Interviewer: The target is a gamma carbonic anhydrase family protein: MENVKRRLQTEPIVGKRVFIADSADIIGEVELADDSSVWFNVVLRGDVEKITIGRCSNVQDGTVVHTTLNKYPTIIGNYVTVGHNAMLHGCTIKDNVLIGIGAIVLDNAVVGENSIVAAGALIPPGKEFPPNSLLMGSPAKVAKTLTEDDIKGIKDYADRYIKYKELYLSEGYKRS

The starting nanobody, numbered sequentially along its chain, is: EVQLVESGGGLVQAGGSLRLSCVASGITIDGHALAWYRQPPGNERDWVATIMGPFRFYADSVKGRFTVSRDNAKNTLYLQMNSLEPEDTATYYCWDNLANIWGQGTLVTVSS

Predicted starting complex, target first:
């Protein structure tokens, strides 16, 4: 438990132009790279292993990100969109991935770059999925290989959230 | 109760068109991943198309001929099927991945 004690005293590393909503909880060894955003009621708990979130990635409202004690960090790449109320636990999400609303990604799973995890899909522990994949179902399977237009659409989604977080940073917002 | 109800199936000659509907009740489908599957006679249920947000995905066998869409105001998923072939004969089901529920199916028969 020495590492857990250390992580509890570790301040998150926060890059430039990062938006963190007032109601987000960010605990322990967590890195948020430039232009990333963490939205309302998100929990990033990097106490039992580290959490890293790459450039231009967004973690949307109500999502919980946790890790596996001394085994599996959660590593989120660049230009990743994590939809509302997702559950990411001890997994690796490569670059330019869209995690659909309510999806679950479990320990030691790997979602390859340029992929979509459909809303509500469950990625089983230890499963490694190839790049450019549409992942559907519970447990998820590769439904098809994504086209270049599909992959561009994932990037556009992340770019939209960069614009949203910049608006929040520049204008502020009222809260009740 | 939560339900998906398909309609619009029927008998059509090769080259023809049909539009299938899937009406959801008891849930709002906005934001959900919604899919069409089909089960040819004596075969497994095969994925056909998925709609999720701005994304539309199609099985290679139907790409260019089928179009998936939704009307959120009517809580309805559609499948426009053009240039139908006898191999498209199947029972078509809609499925909501998030709720993990299926419709009862609607039969499409394409004659030569």
């Amino acid at each position: 438990m020495e590492n857990v004690k250390r992580r509890l005293q570790t301040e998150p590393i926060v890059g430039k132009r990062v938006f963190i909503a007032d109601s987000a909880d960010i605990i322990g060894e967590v890195e948020l790279a430039d232009d990333s955003s963490v939205w309302f009621n998100v929990v990033l708990r990097g106490d039992v292993e580290k959490i890293t979130i790459g450039r231009c990635s967004n973690v949307q409202d109500g999502t919980v990100v946790h890790t596996t004690l001394n085994k599996y960090p959660t590593i989120i790449g660049n230009y990743v969109t994590v939809g509302h109320n997702a559950m990411l636990h001890g997994c690796t999400i490569k670059d330019n991935v869209l995690i659909g609303i309510g999806a679950i990604v479990l320990d030691n799973a790997v979602v390859g770059e340029n992929s979509i995890v459909a809303a509500g899909a469950l990625i089983p522990p230890g499963k490694e999925f190839p790049p450019n994949s549409l992942l559907m179902g519970s447990p998820a399977k590769v439904a098809k290989t994504l086209t270049e237009d599909d992959i561009k659409g994932i990037k556009d989604y992340a770019d939209r959230y960069i614009k949203y977080k910049e608006l929040y940073l520049s204008e502020g917002y009222k809260r009740s | 109760e939560v339900q998906l109800v398909e309609s619009g199936g029927g008998l059509v000659q090769a080259g023809g068109s049909l539009r299938l509907s899937c009406v959801a009740s008891g849930i709002t489908i906005d934001g959900h991943a919604l899919a069409w599957y089909r089960q040819p006679p004596g075969n497994e249920r095969d994925w056909v198309a998925t709609i999720m947000g701005p994304f539309r995905f199609y099985a290679d066998s139907v790409k260019g001929r089928f179009t998936v869409s939704r009307d959120n105001a009517k809580n309805t998923l559609y499948l426009q099927m053009n240039s139908l072939e006898p191999e498209d004969t199947a029972t078509y089901y809609c499925w909501d991945n998030l709720a993990n529920i299926w419709g009862q199916g609607t039969l499409v028969t394409v004659s030569s």

Designer: Every structure and binding effect here is computed rather than measured.

Interviewer: True or false: Y58F, in the binder's CDR2, favors binding relative to the starting sequence.

Designer: False; predicted binding is about the same. Y58 makes a backbone hydrogen bond to target K144, whereas F58 only grazes that residue. The side-chain hydroxyl appears dispensable, and the starting design remains the parent sequence.

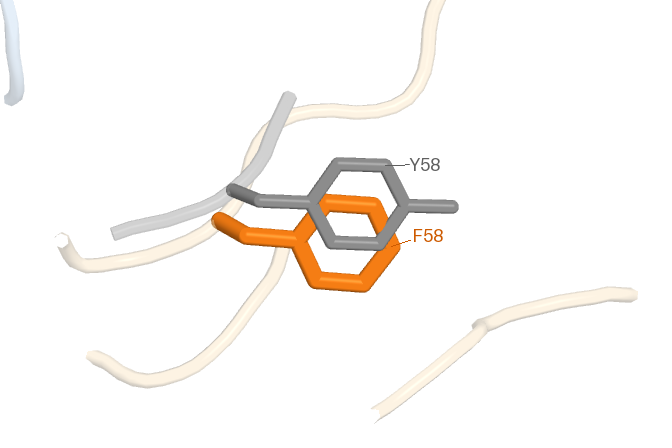
Y58F, with the old side chain gray and the new one orange; target residues, blue in close-ups, are too distant to appear here. Here and below, any dashes link polar atoms that lie close in one sampled model; the text follows the consensus of the predictions, so the two can differ.

Interviewer: Up, down, or flat: binding after F55L, also in CDR2?

Designer: Down, by prediction. F55 rests against target L98 and I116 and the helical residues G153, I154 and Y157. With leucine, the binder has no reliable placement. A smaller, branched side chain probably cannot span this largely nonpolar patch as the ring does. F55 stays.

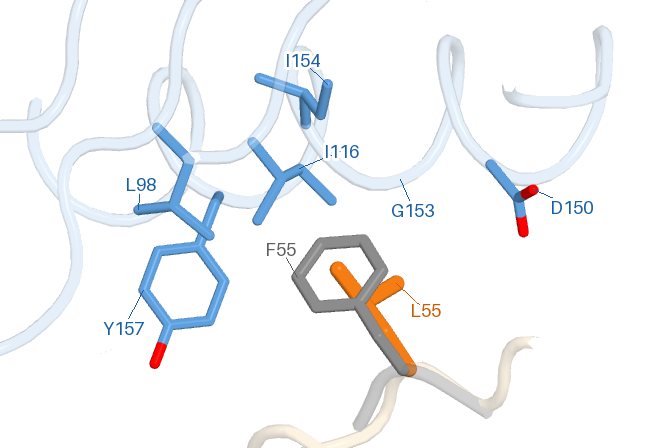
F55L laid onto the parent pose, with target L98, I116, D150, G153, I154 and Y157.

Interviewer: Is binding impaired by the CDR2 substitution F57W?

Designer: Not at all; predicted binding is greatly enhanced. Tryptophan keeps phenylalanine's contacts with target I116, L134, K144, L146 and D150, and adds a hydrogen bond to D150. Its indole offers both a broad nonpolar face and an NH donor, which likely suits this mixed surface.

Elsewhere, binder D60 gains a salt bridge to target K144, and binder K63 no longer sits near that like charge. Binder L98 meets target A119, while binder W47 loses target M136. This design becomes the parent sequence.

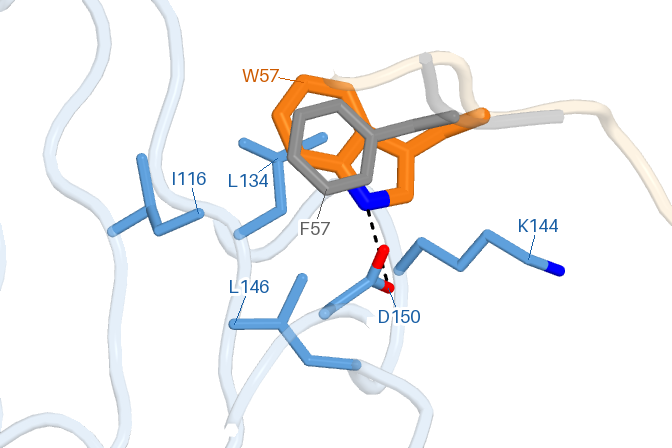
F57W beside target I116, L134, K144, L146 and D150.

Interviewer: Does N97M, in CDR3, disrupt association with the target?

Designer: No, modelled association is essentially unaffected. N97 hydrogen-bonds to the backbone of target A119 and G137; methionine instead lies against target M136. Other packing shifts, and the binder's D60 salt bridge disappears. The gains and losses may roughly cancel, and the substitution is not kept.

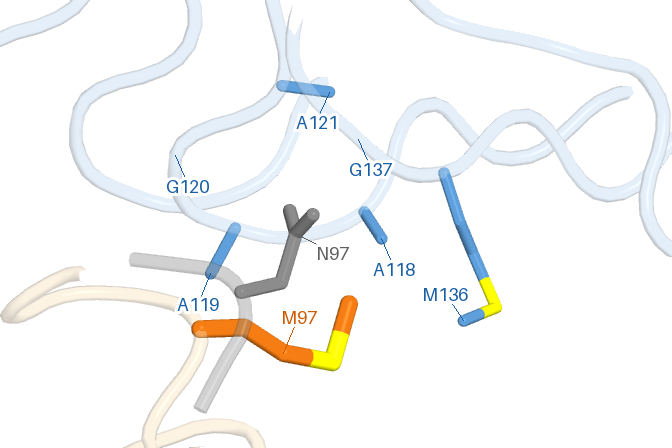
N97M near target A118 through A121, M136 and G137.

Interviewer: Is F55N/W57F/Y58E/L98D better, worse, or the same as the parent sequence?

Designer: Far worse in the prediction, with no dependable bound arrangement. The design removes the ring at 55 and the hydrogen-bond donor at 57, and adds acids at 58 and 98. Binder L98 ordinarily touches target I101, A119 and G120, a nonpolar setting that seems ill suited to aspartate. No single substitution can take the blame, and all are dropped.

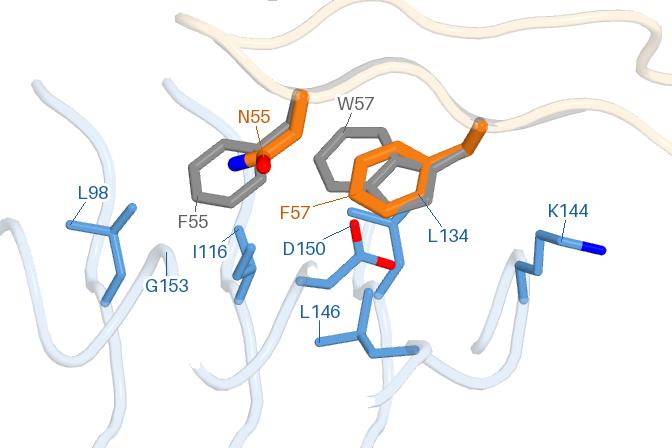
W57F and F55N laid onto the parent pose, with target residues including L98, I116, L134 and D150.

Interviewer: Sort Y58D into one of three bins: stronger binder, weaker binder, or no change.

Designer: Stronger binder, as computed. Aspartate keeps the backbone hydrogen bond to target K144, and binder W95 loses its packing against target G137. Those contacts do not explain the gain. A negative charge near the lysine may help, although D58 forms no salt bridge in this model. Y58D joins the parent sequence.

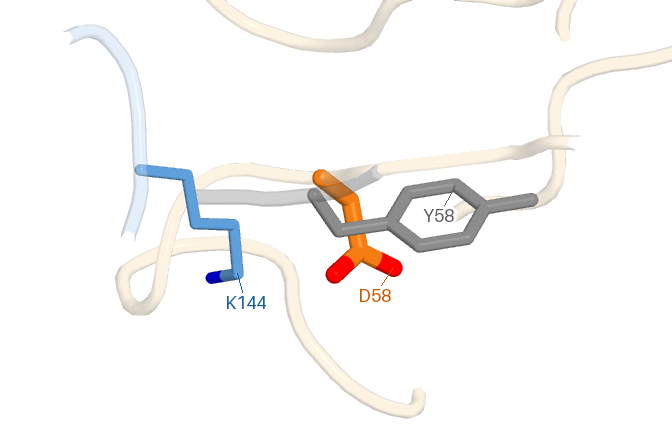
Y58D beside target K144.

Interviewer: True or false: with W57 and D58 in place, F55L favors binding.

Designer: False; it is predicted to disfavor binding heavily. Here F55 touches target L98, I116, D150, G153, I154 and Y157, and the leucine design cannot be placed with confidence. The improved neighbors apparently do not compensate for the missing ring, so the parent sequence stands.

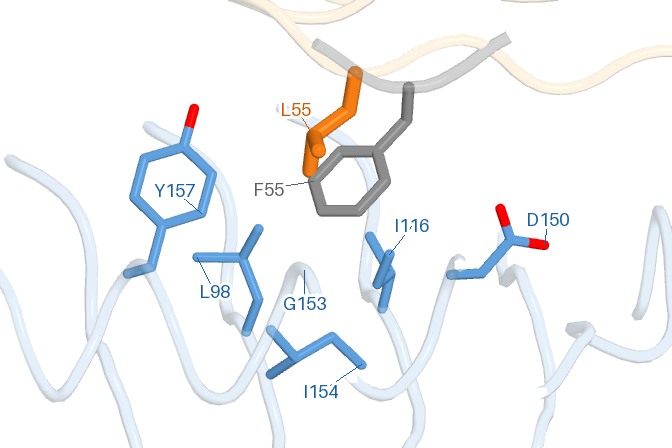
F55L among target L98, I116, D150, G153, I154 and Y157.

Interviewer: Does binding go up, go down, or stay flat after T50A/G53F/W95Q/N97M?

Designer: Up, according to the prediction. In CDR2, A50 keeps threonine's contact with target M136, and F53, like the glycine before it, only brushes target Y157. In CDR3, Q95 gives up tryptophan's faint contacts with target M136 and G137, while M97 trades asparagine's hydrogen bonds for packing against M136.

Binder W47 gains target A143, and binder M52 and L98 lose target A119. W57 packs less against target D150 but keeps the hydrogen bond. N97M alone is neutral in an earlier parent sequence, so the credit belongs to the combination. All four carry forward.

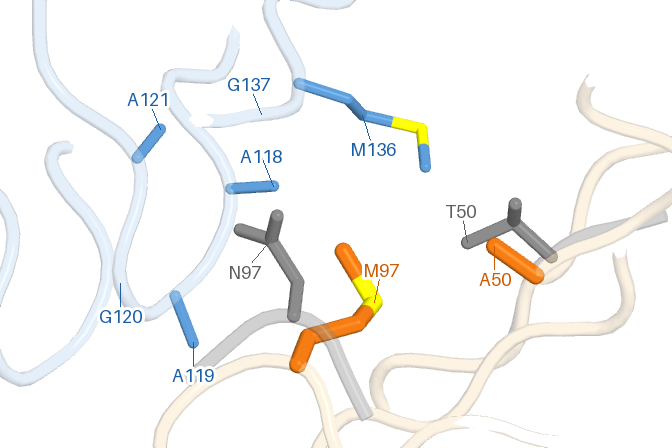
N97M and T50A with target A118 through A121, M136 and G137.

Interviewer: Is binding impaired by W57Y?

Designer: Yes, predicted binding is severely impaired. W57 lies across target I116, L134, K144 and L146 while hydrogen-bonding to D150; the tyrosine design has no trustworthy pose. Tyrosine is also aromatic and can donate a hydrogen bond, so the indole's particular shape and donor position probably matter. W57 stays.

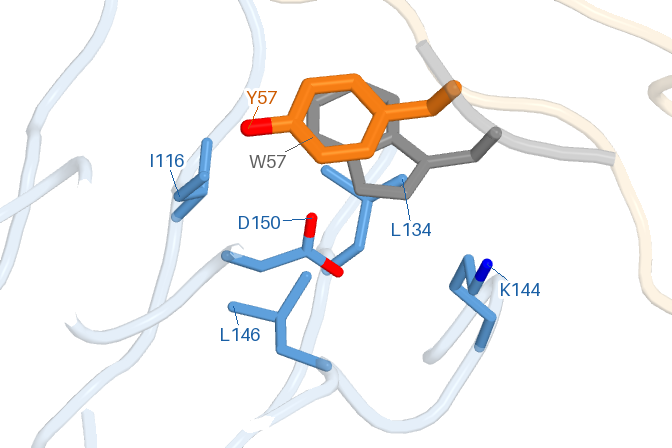
W57Y with target I116, L134, K144, L146 and D150.

Interviewer: Does W57L disrupt the binder's association with the target?

Designer: Yes, modelled association is weakened. Of tryptophan's target partners, leucine keeps only L134, presumably because it has less reach. Binder F55 also loses target Y157, binder M97 loses target M136, and the salt bridge to target K144 passes from binder D60 to D58. The contacts do not explain why leucine costs less than tyrosine. The parent sequence is unchanged.

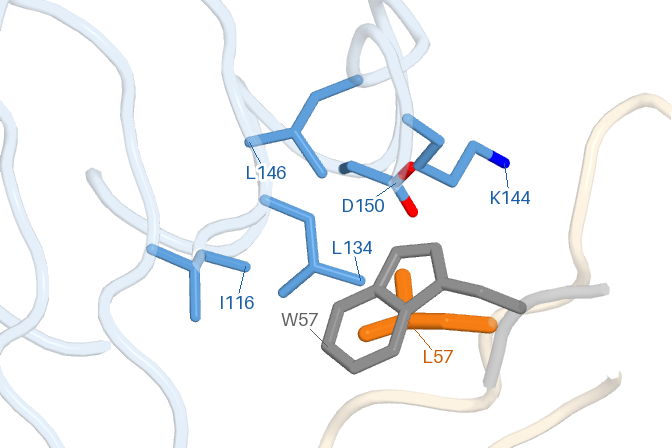
W57L with target I116, L134, K144, L146 and D150.

Interviewer: Is A50T/M52F/W57F/M97N better, worse, or the same for binding?

Designer: Far worse, as computed, and its placement is uncertain. Three substitutions restore starting residues, changing two contacts with target M136 and removing the indole that bonds to target D150. M52F puts a rigid ring where flexible methionine fits against target L98 and A118. Losing W57 likely contributes, given the earlier comparison with phenylalanine, but the effect of M52F cannot be separated out. None is kept.

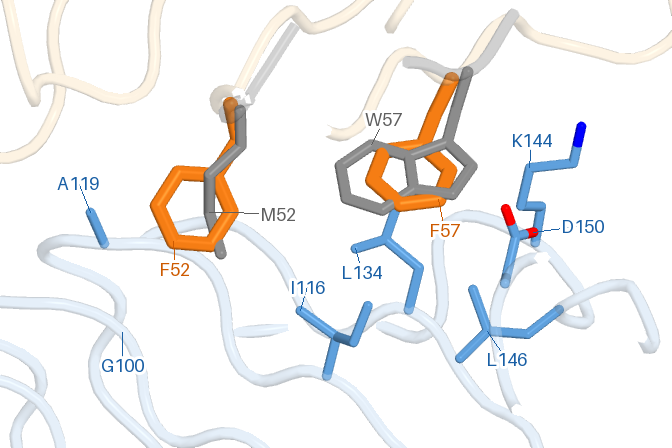
W57F and M52F with target residues including I116, A119, L134 and D150.

Interviewer: Which bin does F55L fall into on the present parent sequence: stronger, weaker, or no change?

Designer: A much weaker binder, by prediction. L55 retains contact with target G153 but loses target L98, I116, D150, I154 and Y157. That supports the inference that phenylalanine's flat ring bridges the target's loops and helix in a way leucine cannot. F55 is retained.

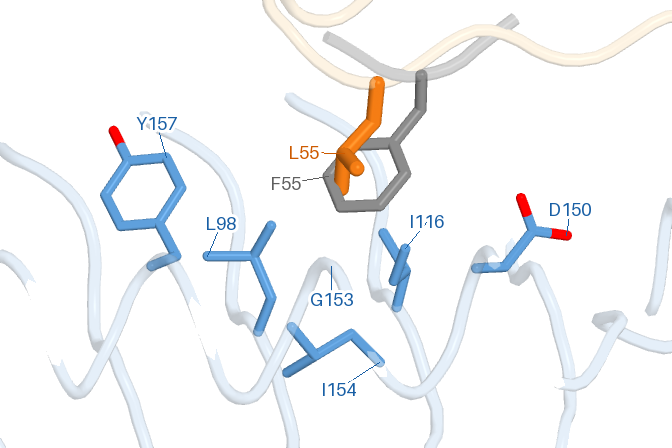
F55L next to target L98, I116, D150, G153, I154 and Y157.

Interviewer: True or false: M97L favors binding relative to the parent sequence.

Designer: False; expected binding is about the same. Leucine rests against target M136 as methionine does, although binder L98 loses target G102. Either nonpolar side chain seems adequate here, and the parent sequence keeps M97.

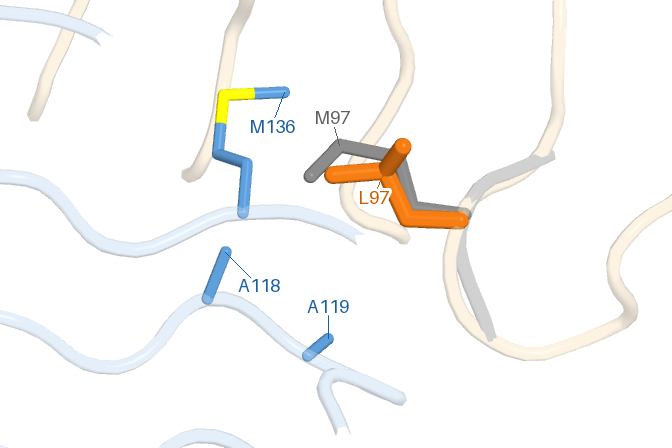
M97L near target A118, A119 and M136.

Interviewer: Up, down, or flat: binding after F53K/P54R/D58T/L98A?

Designer: Sharply down in the prediction, with no convincing pose. Positive charges replace F53 and P54, which both skim target Y157. D58T removes the acid near target K144, and L98A shortens the binder side chain that reaches target I101 and G102. Less favorable charge and lost packing could both contribute, but their shares are unknown. The design is set aside.

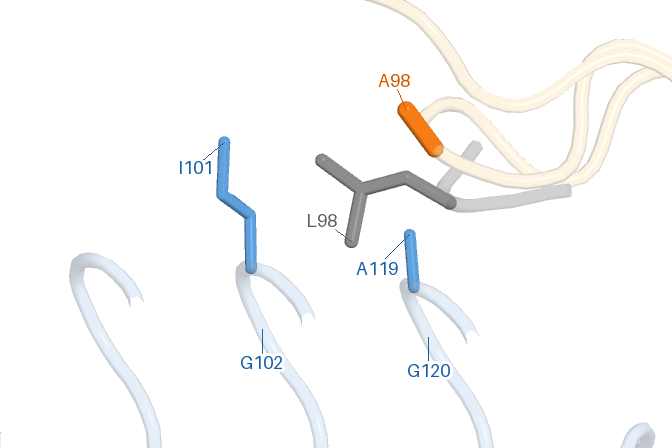
Binder L98A laid onto the parent pose, with target I101, G102, A119 and G120.

Interviewer: Is binding impaired by P54L, in CDR2?

Designer: Yes, it is predicted to be impaired. Proline lightly touches target Y157, and leucine makes similarly faint contact with target R160. Binder F53 even gains packing against target L98 and Y157, so the contacts do not account for the decline. Proline may help shape the loop that presents F55. P54 stays.

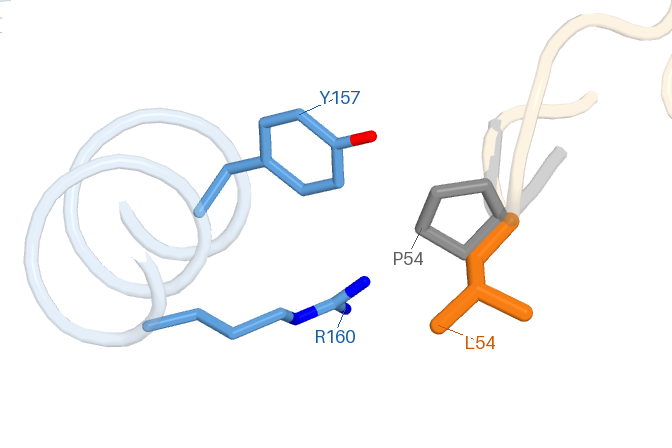
P54L beside target Y157 and R160.

Interviewer: Which design is best overall?

Designer: The one carrying T50A/G53F/F57W/Y58D/W95Q/N97M, which has a confidently modelled interface and is predicted to bind far better than the start: EVQLVESGGGLVQAGGSLRLSCVASGITIDGHALAWYRQPPGNERDWVAAIMFPFRWDADSVKGRFTVSRDNAKNTLYLQMNSLEPEDTATYYCQDMLANIWGQGTLVTVSS

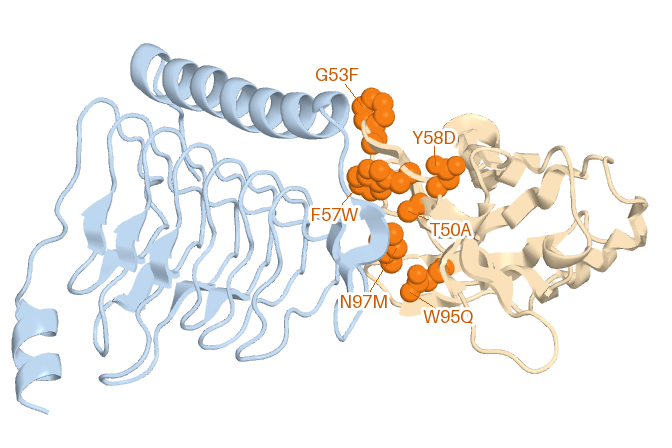
The final complex, with the target pale blue, the binder pale orange and side chains that differ from the start as orange spheres.

Interviewer: What does this target want from a binder?

Designer: The predictions favor two specific aromatics in CDR2. Phenylalanine at 55 spans target L98, I116 and the helix from D150 to Y157. Tryptophan at 57 covers target I116, L134, K144 and L146 and donates a hydrogen bond to D150.

They also favor acidic residues near target K144, where binder D58 makes a backbone hydrogen bond and D60 a salt bridge. Nonpolar packing completes the interface: binder W47, A50 and M97 meet target M136, binder M52 meets target L98 and A118, and binder L98 meets target I101 and G102. Position 97 accepts leucine about as well as methionine.

In the binder, the predictions argue against leucine at 54 or 55, and against phenylalanine, tyrosine or leucine at 57. Positive charges at 53 and 54, a ring at 52, and alanine or aspartate at 98 appear only within unfavorable combinations, so the case against each is less certain.